Student: What is the starting design, and how does it sit on its target, a bacterial DUF4365 domain-containing protein?

The target is: MSDQLIEESGMTFGPYPSDLCFYIEKSETYRHIRKKIKIAEFLLLRKKPEKTAIWVIEAKSSSPKEENRQNFDDFIAEIREKFVNAFSLGWSCCLGRHLIAEGELPEDFKDLDLARSDVRFILVINGHRDSWLPPLQDALNIAMNSTVRTWAFAPASVAVINDKMARQHGLICPE

The 64-residue minibinder starts as: MSLKEQVYETSKIVAYWRAKNNKLVVKNMYNDKEAELMAAVQADLDYYKAKLARLKAAYAKEQQ

A model of the two together, with the target as the first chain:
Amino acid sequence: MSDQLIEESGMTFGPYPSDLCFYIEKSETYRHIRKKIKIAEFLLLRKKPEKTAIWVIEAKSSSPKEENRQNFDDFIAEIREKFVNAFSLGWSCCLGRHLIAEGELPEDFKDLDLARSDVRFILVINGHRDSWLPPLQDALNIAMNSTVRTWAFAPASVAVINDKMARQHGLICPE
Amino acid sequence: MSLKEQVYETSKIVAYWRAKNNKLVVKNMYNDKEAELMAAVQADLDYYKAKLARLKAAYAKEQQ
Repeated sequence: MSDQLIEESGMTFGPYPSDLCFYIEKSETYRHIRKKIKIAEFLLLRKKPEKTAIWVIEAKSSSPKEENRQNFDDFIAEIREKFVNAFSLGWSCCLGRHLIAEGELPEDFKDLDLARSDVRFILVINGHRDSWLPPLQDALNIAMNSTVRTWAFAPASVAVINDKMARQHGLICPE
Repeated sequence: MSLKEQVYETSKIVAYWRAKNNKLVVKNMYNDKEAELMAAVQADLDYYKAKLARLKAAYAKEQQ
């Protein structure tokens, strides 16, 4: 009965029940498939009466402004890559395709009804102003659209928030 | 209204709809209970983004 805390990008995420949180970026499963593959930080189960959601969390300390077109586009592409790879590895772990994952995949992930699970992709940017989030949200919606559509994920599957909003939603330790 | 002014005014409308979309996404991170509203907001955002792109292209051609 332990709680998980995750330190990323100057933020302290959690505490989470360890059965609901898979720190995939630090997993042995991830280390075995090589560090050349970029992935998001962790997966978090959000249980609801009618449905469980898998939240794929990426943490950043900054982002380029939209006016820096090439850097902005590269940043969005990197986030998309991290989201898709973390989702793919996490899903394949839940399917039992990685033997190493059996020892580190939290129990509630092993019990998931994958066919009825939602997926959410959450980018958290530490210290970002509220007014800087909408351009990122719009761009990331576009970048993730093919994944969201092909997997039939919900309309609000991709979100860009700051540390204040993350705290309000219970992702970050209260001050 | 000049093309330059139309680009500027339309960019403000795009910013408005981006902000509205972001607020709705954050509000609905846990469920889909406002899916119709979210679809309507996305449609308006898409319309004004397309309008802005056409205006920018027209302005760029005017500058040649």

Tutor: The structures and binding effects here are all computed, so treat them as plausible estimates rather than measurements. On the binder's first helix, Arg18 forms salt bridges with target Glu66 and Asp138, and Asn22, Val25 and Val26 continue along the surface. In the following loop, binder Met29 and Tyr30 lie against target Trp55, while binder Asp32 pairs with target Arg120. The second helix contributes Met38 and Lys49.

Student: Does p.Arg18Glu reduce the binder's affinity for the target?

Tutor: Yes, predicted affinity falls sharply. Arginine pairs with target Glu66 and Asp138 and rests against Pro134 and Pro135, whereas this candidate has no reliable placement. Glutamate probably turns attraction to those acids into repulsion.

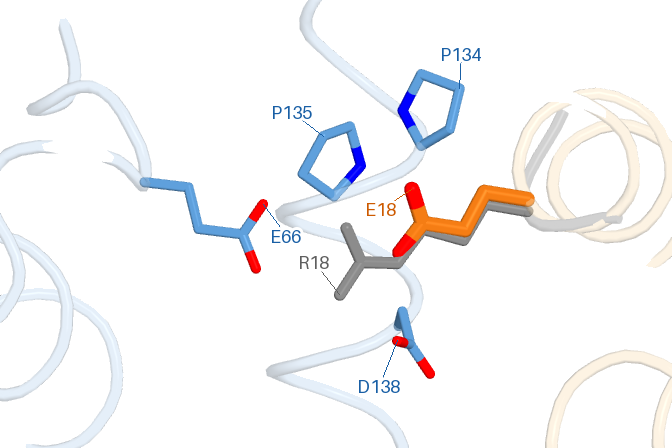
The p.Arg18Glu candidate is laid onto the earlier pose, with the old side chain gray, the new one orange, and target Glu66, Pro134, Pro135 and Asp138 blue. Each close-up shows one of several predicted models, with close polar atoms joined by dashes; the description keeps to bonds found in a majority of the models.

Student: Is p.Asn22Met a gain or a loss for binding?

Tutor: Seemingly a wash in the prediction, so Asn22 stays. Methionine gives up hydrogen bonds to target Gln137 and the Val160 backbone, but still touches Pro134 and Gln137 and adds Leu133. The extra nonpolar contact may offset the lost bonds.

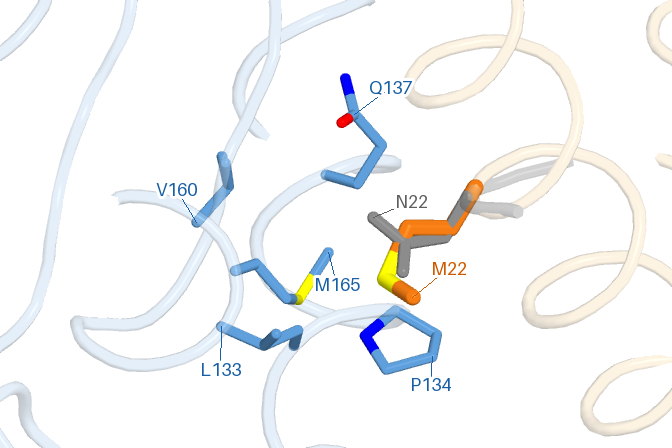
The p.Asn22Met swap is shown with target Leu133, Pro134, Gln137 and Val160.

Student: So if I introduce p.Val25Tyr, does binding go down?

Tutor: No, it is predicted to hold steady. Tyrosine keeps valine's contacts with target Gln137 and Ala156 and trades Ala159 for Asn141, while binder Tyr30 loses its packing against target Arg46. The ring seems to fit without net benefit, and Val25 remains.

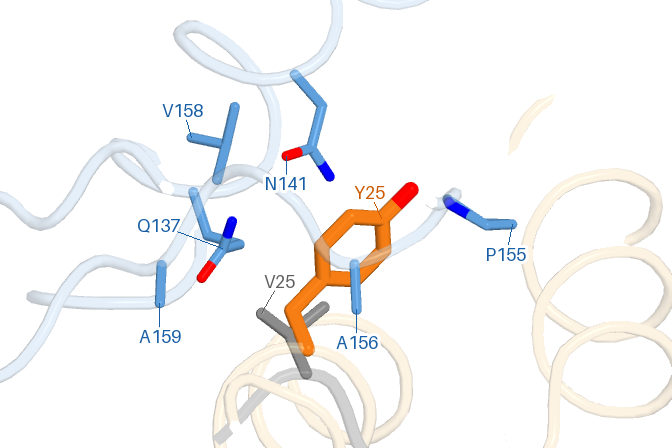
The p.Val25Tyr swap is shown with target Gln137, Asn141, Ala156 and Ala159.

Student: Say whether p.Arg18His raises binding.

Tutor: It doesn't; modelled binding is far weaker, and the candidate finds no convincing position. Histidine is shorter than arginine and mostly neutral, so it probably cannot replace the salt bridges to target Glu66 and Asp138.

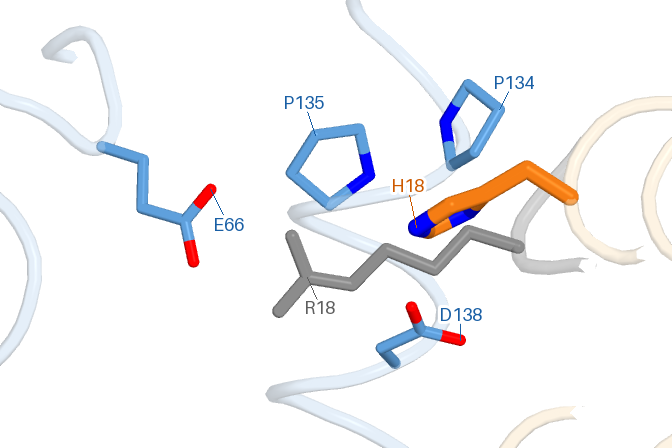
The p.Arg18His swap is shown with target Glu66, Pro134, Pro135 and Asp138.

Student: Would p.Met38Tyr tighten or loosen the grip on the target?

Tutor: Loosen it, by the prediction, so Met38 stays. Tyrosine preserves the contacts with target Pro155 and Ala156 and even adds a hydrogen bond to the Pro155 backbone. These contacts don't explain the loss.

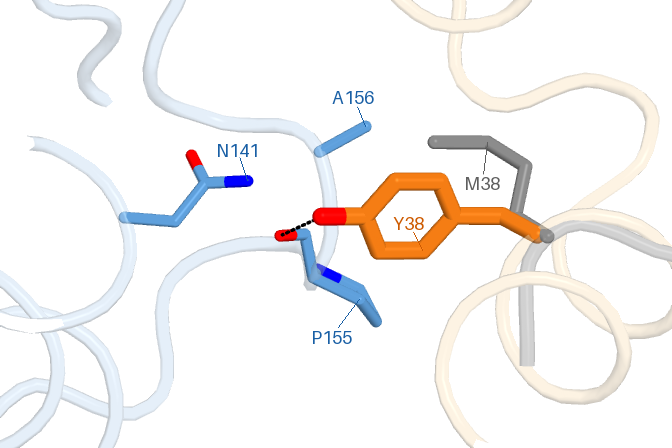
The p.Met38Tyr swap is shown with target Asn141, Pro155 and Ala156.

Student: Does p.Tyr30Asp reduce affinity?

Tutor: No, it raises predicted affinity, and this becomes the best design so far. Tyrosine lies against target Arg46, Trp55 and His169, with hydrogen bonds involving Arg46, Lys48 and His169. Aspartate keeps the Trp55 contact and forms a salt bridge with Arg46. Meanwhile, binder Val26 gains contact with target Met165 and a backbone hydrogen bond to target His169. An acid plausibly suits this basic patch.

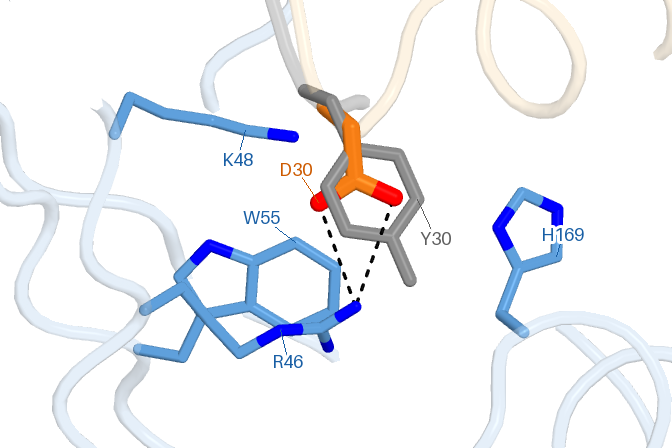
The p.Tyr30Asp swap is shown with target Arg46, Lys48, Trp55 and His169.

Student: With Asp30 carried forward, is p.Ser2Thr a gain or a loss?

Tutor: Seemingly neither; computed binding is about the same, and Ser2 stays. Neither side chain makes lasting contact with the target from this loop.

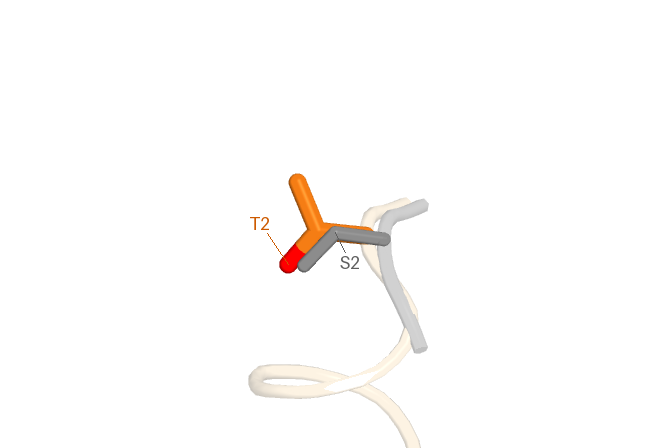
The p.Ser2Thr swap is shown with no target residue close enough to draw.

Student: If I introduce p.Leu45Asp, does binding go down?

Tutor: Yes, it is expected to drop steeply. Leu45, on the binder's second helix, only grazes target Asp138, yet the candidate has no dependable bound arrangement. Aspartate might repel that acid or unsettle the binder's own helix packing.

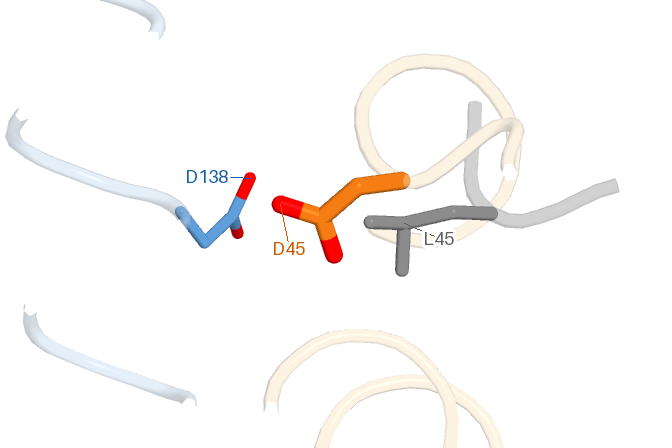
The p.Leu45Asp candidate is laid onto the earlier pose beside target Asp138.

Student: Say whether p.Val26His raises binding.

Tutor: It doesn't; it greatly lowers predicted binding. Valine nestles against target Ile161, Met165 and His169, but with histidine the binder's placement is uncertain. A larger, polar ring may fit poorly in this fairly nonpolar spot.

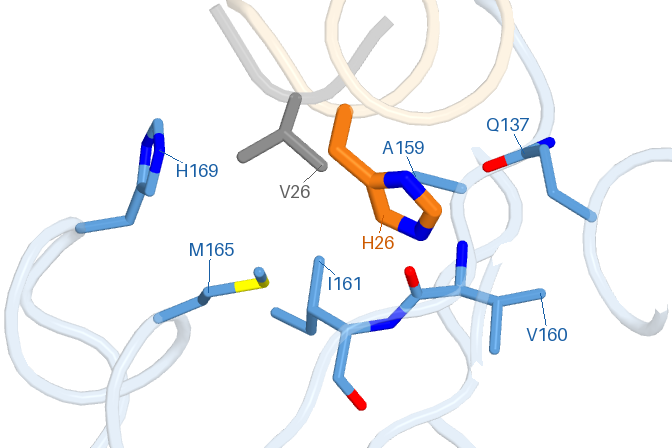
The p.Val26His candidate is laid onto the earlier pose near target Ile161, Met165 and His169.

Student: Would p.Val26Gln tighten or loosen the grip?

Tutor: Loosen it greatly, as modelled. Of valine's target partners, glutamine retains only Met165, and binder Asn22 loses its hydrogen bonds to target Gln137 and Val160. Both swaps here suggest a need for something compact and nonpolar, and Val26 stays.

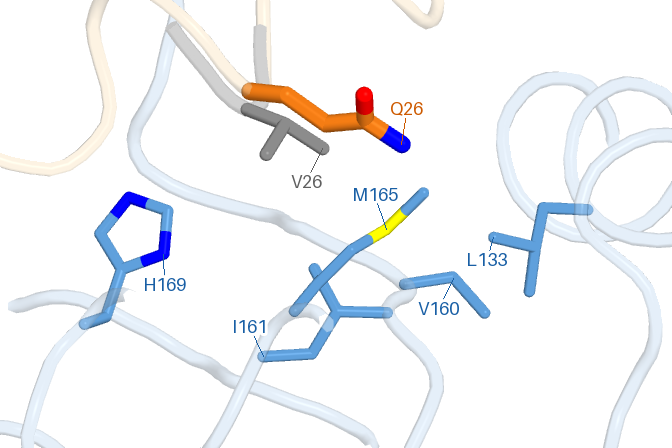
The p.Val26Gln swap is shown with target Val160, Ile161, Met165 and His169.

Student: Does p.Met29Tyr reduce affinity?

Tutor: Yes, the predicted reduction is large. Methionine sits among target Trp55, Ile122, Ala159, Ile161 and His169, its backbone hydrogen-bonded to Arg120. With tyrosine, no trustworthy complex emerges, perhaps because a rigid ring cannot follow the pocket as a flexible chain can.

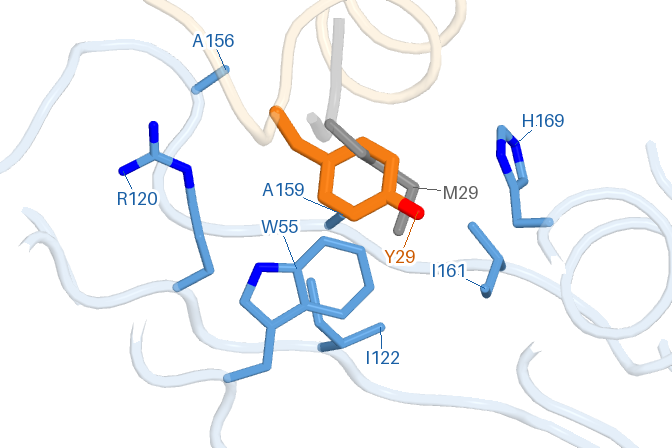
The p.Met29Tyr swap is shown with target Trp55, Arg120, Ile122 and Ile161.

Student: Is p.Asp44Glu a gain or a loss?

Tutor: Seemingly a gain in predicted binding, so Glu44 joins Asp30 in the best design so far. Neither acid touches the target consistently, and binder Val26 loses contact with target Met165, so the contacts offer no explanation. Glutamate generally favors helices more than aspartate does and might steady the second helix.

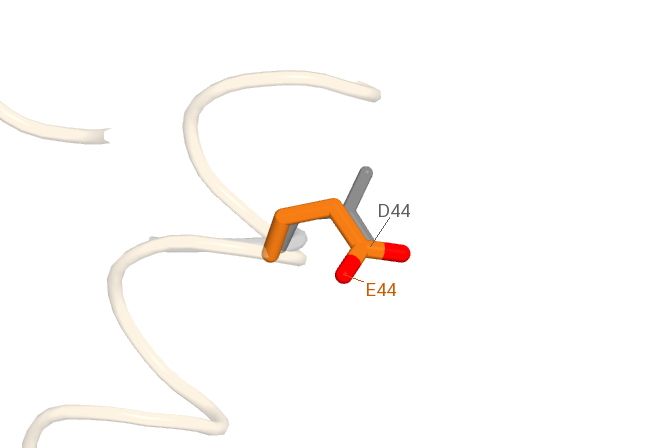
The p.Asp44Glu swap is shown with no target residue near enough to draw.

Student: So if I add p.Lys49Ala, does binding go down?

Tutor: Yes, computed binding drops, and Lys49 stays. Alanine loses lysine's packing and salt bridge with target Asp138. Binder Val26 regains target Met165 and binder Gln42 hydrogen-bonds to target Asn141, but these apparently don't make up for the charge pair.

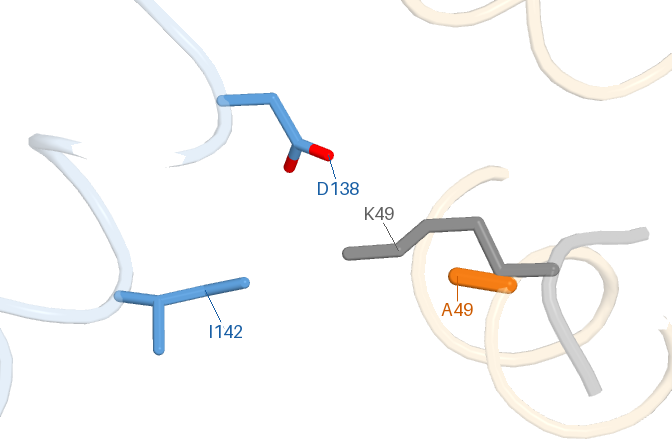
The p.Lys49Ala swap is shown with target Asp138 and Ile142.

Student: Say whether p.Met29Gly raises binding.

Tutor: It doesn't; predicted binding falls a long way, with no clear bound position. Glycine has no side chain to fill the pocket around target Trp55, Ile122 and Ile161, and it may slacken the loop. Taken with tyrosine, this suggests the pocket needs filling with the proper shape.

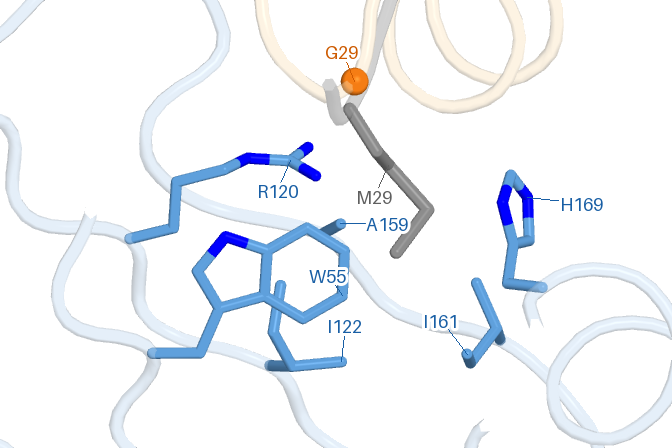
The p.Met29Gly swap is shown with target Trp55, Ile122, Ala159 and Ile161.

Student: With Asp30 and Glu44 present, would p.Arg18His tighten or loosen the grip?

Tutor: Loosen it severely, according to the prediction. Here histidine touches and hydrogen-bonds to target Asp138, but arginine's salt bridges and proline contacts are gone. Binder Asn22 also loses its hydrogen bonds, although binder Val26 regains target Met165. Reach and positive charge again seem to matter, and Arg18 stays.

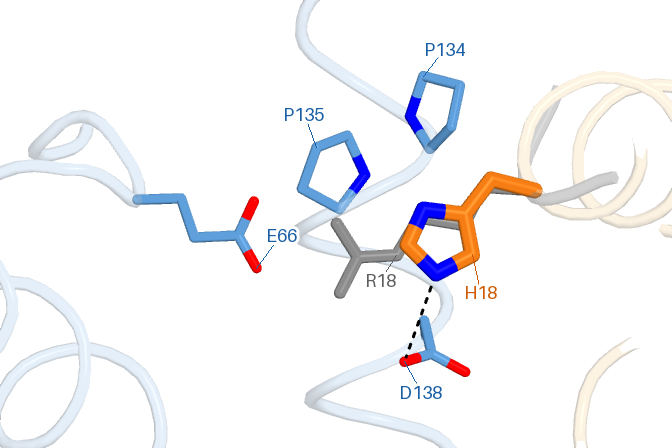
The p.Arg18His swap is shown among target Glu66, Pro134, Pro135 and Asp138.

Student: Does p.Asn22His reduce affinity?

Tutor: No, predicted affinity rises, and the swap is kept. Histidine retains asparagine's contacts with target Pro134 and Gln137 and its hydrogen bond to the Val160 backbone, while reaching Leu133 and Met165. The Gln137 hydrogen bond goes, as does binder Val26's contact with target Ile161. Methionine here adds packing but loses the Val160 bond, so histidine may benefit from offering both.

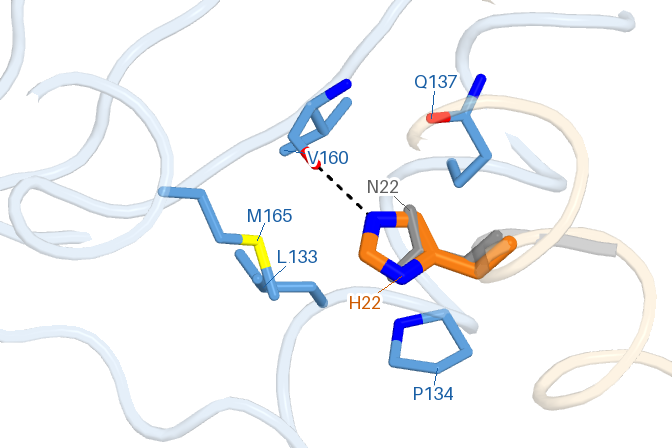
The p.Asn22His swap is shown with target Leu133, Pro134, Gln137, Val160 and Met165.

Student: Which design comes out best overall?

Tutor: The one carrying p.Asn22His+p.Tyr30Asp+p.Asp44Glu, which is predicted to bind far better than the start. Its sequence is: MSLKEQVYETSKIVAYWRAKNHKLVVKNMDNDKEAELMAAVQAELDYYKAKLARLKAAYAKEQQ

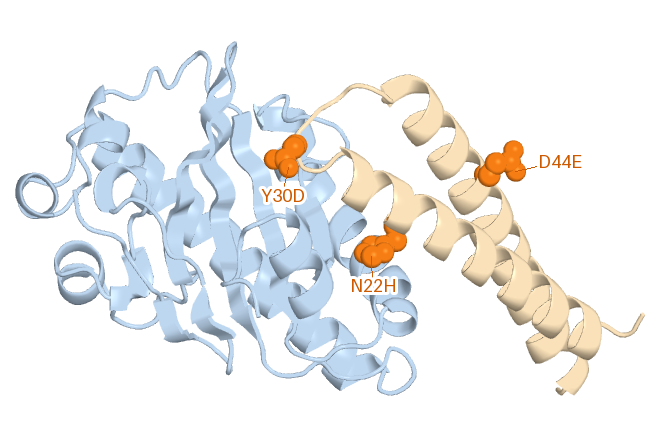
The whole final complex shows the target pale blue and the binder pale orange, with binder His22, Asp30 and Glu44 as orange spheres.

Student: What does this target want from a binder?

Tutor: The predictions favor long, positive side chains at binder positions 18 and 49, both facing target Asp138, with Arg18 also reaching target Glu66. They favor flexible, nonpolar methionine at 29 in the pocket by target Trp55, compact valine at 26, and methionine over tyrosine at 38. At 22, they prefer histidine, which both packs and hydrogen-bonds to the target backbone.

Aspartate is favored at 30, though its salt bridge to target Arg46 is absent from the final model, so that explanation is tentative. Glutamate is favored at 44 without any steady contact. The predictions argue against an acid or histidine at 18, larger polar residues at 26, tyrosine or glycine at 29, aspartate at 45, and trimming 49 to alanine.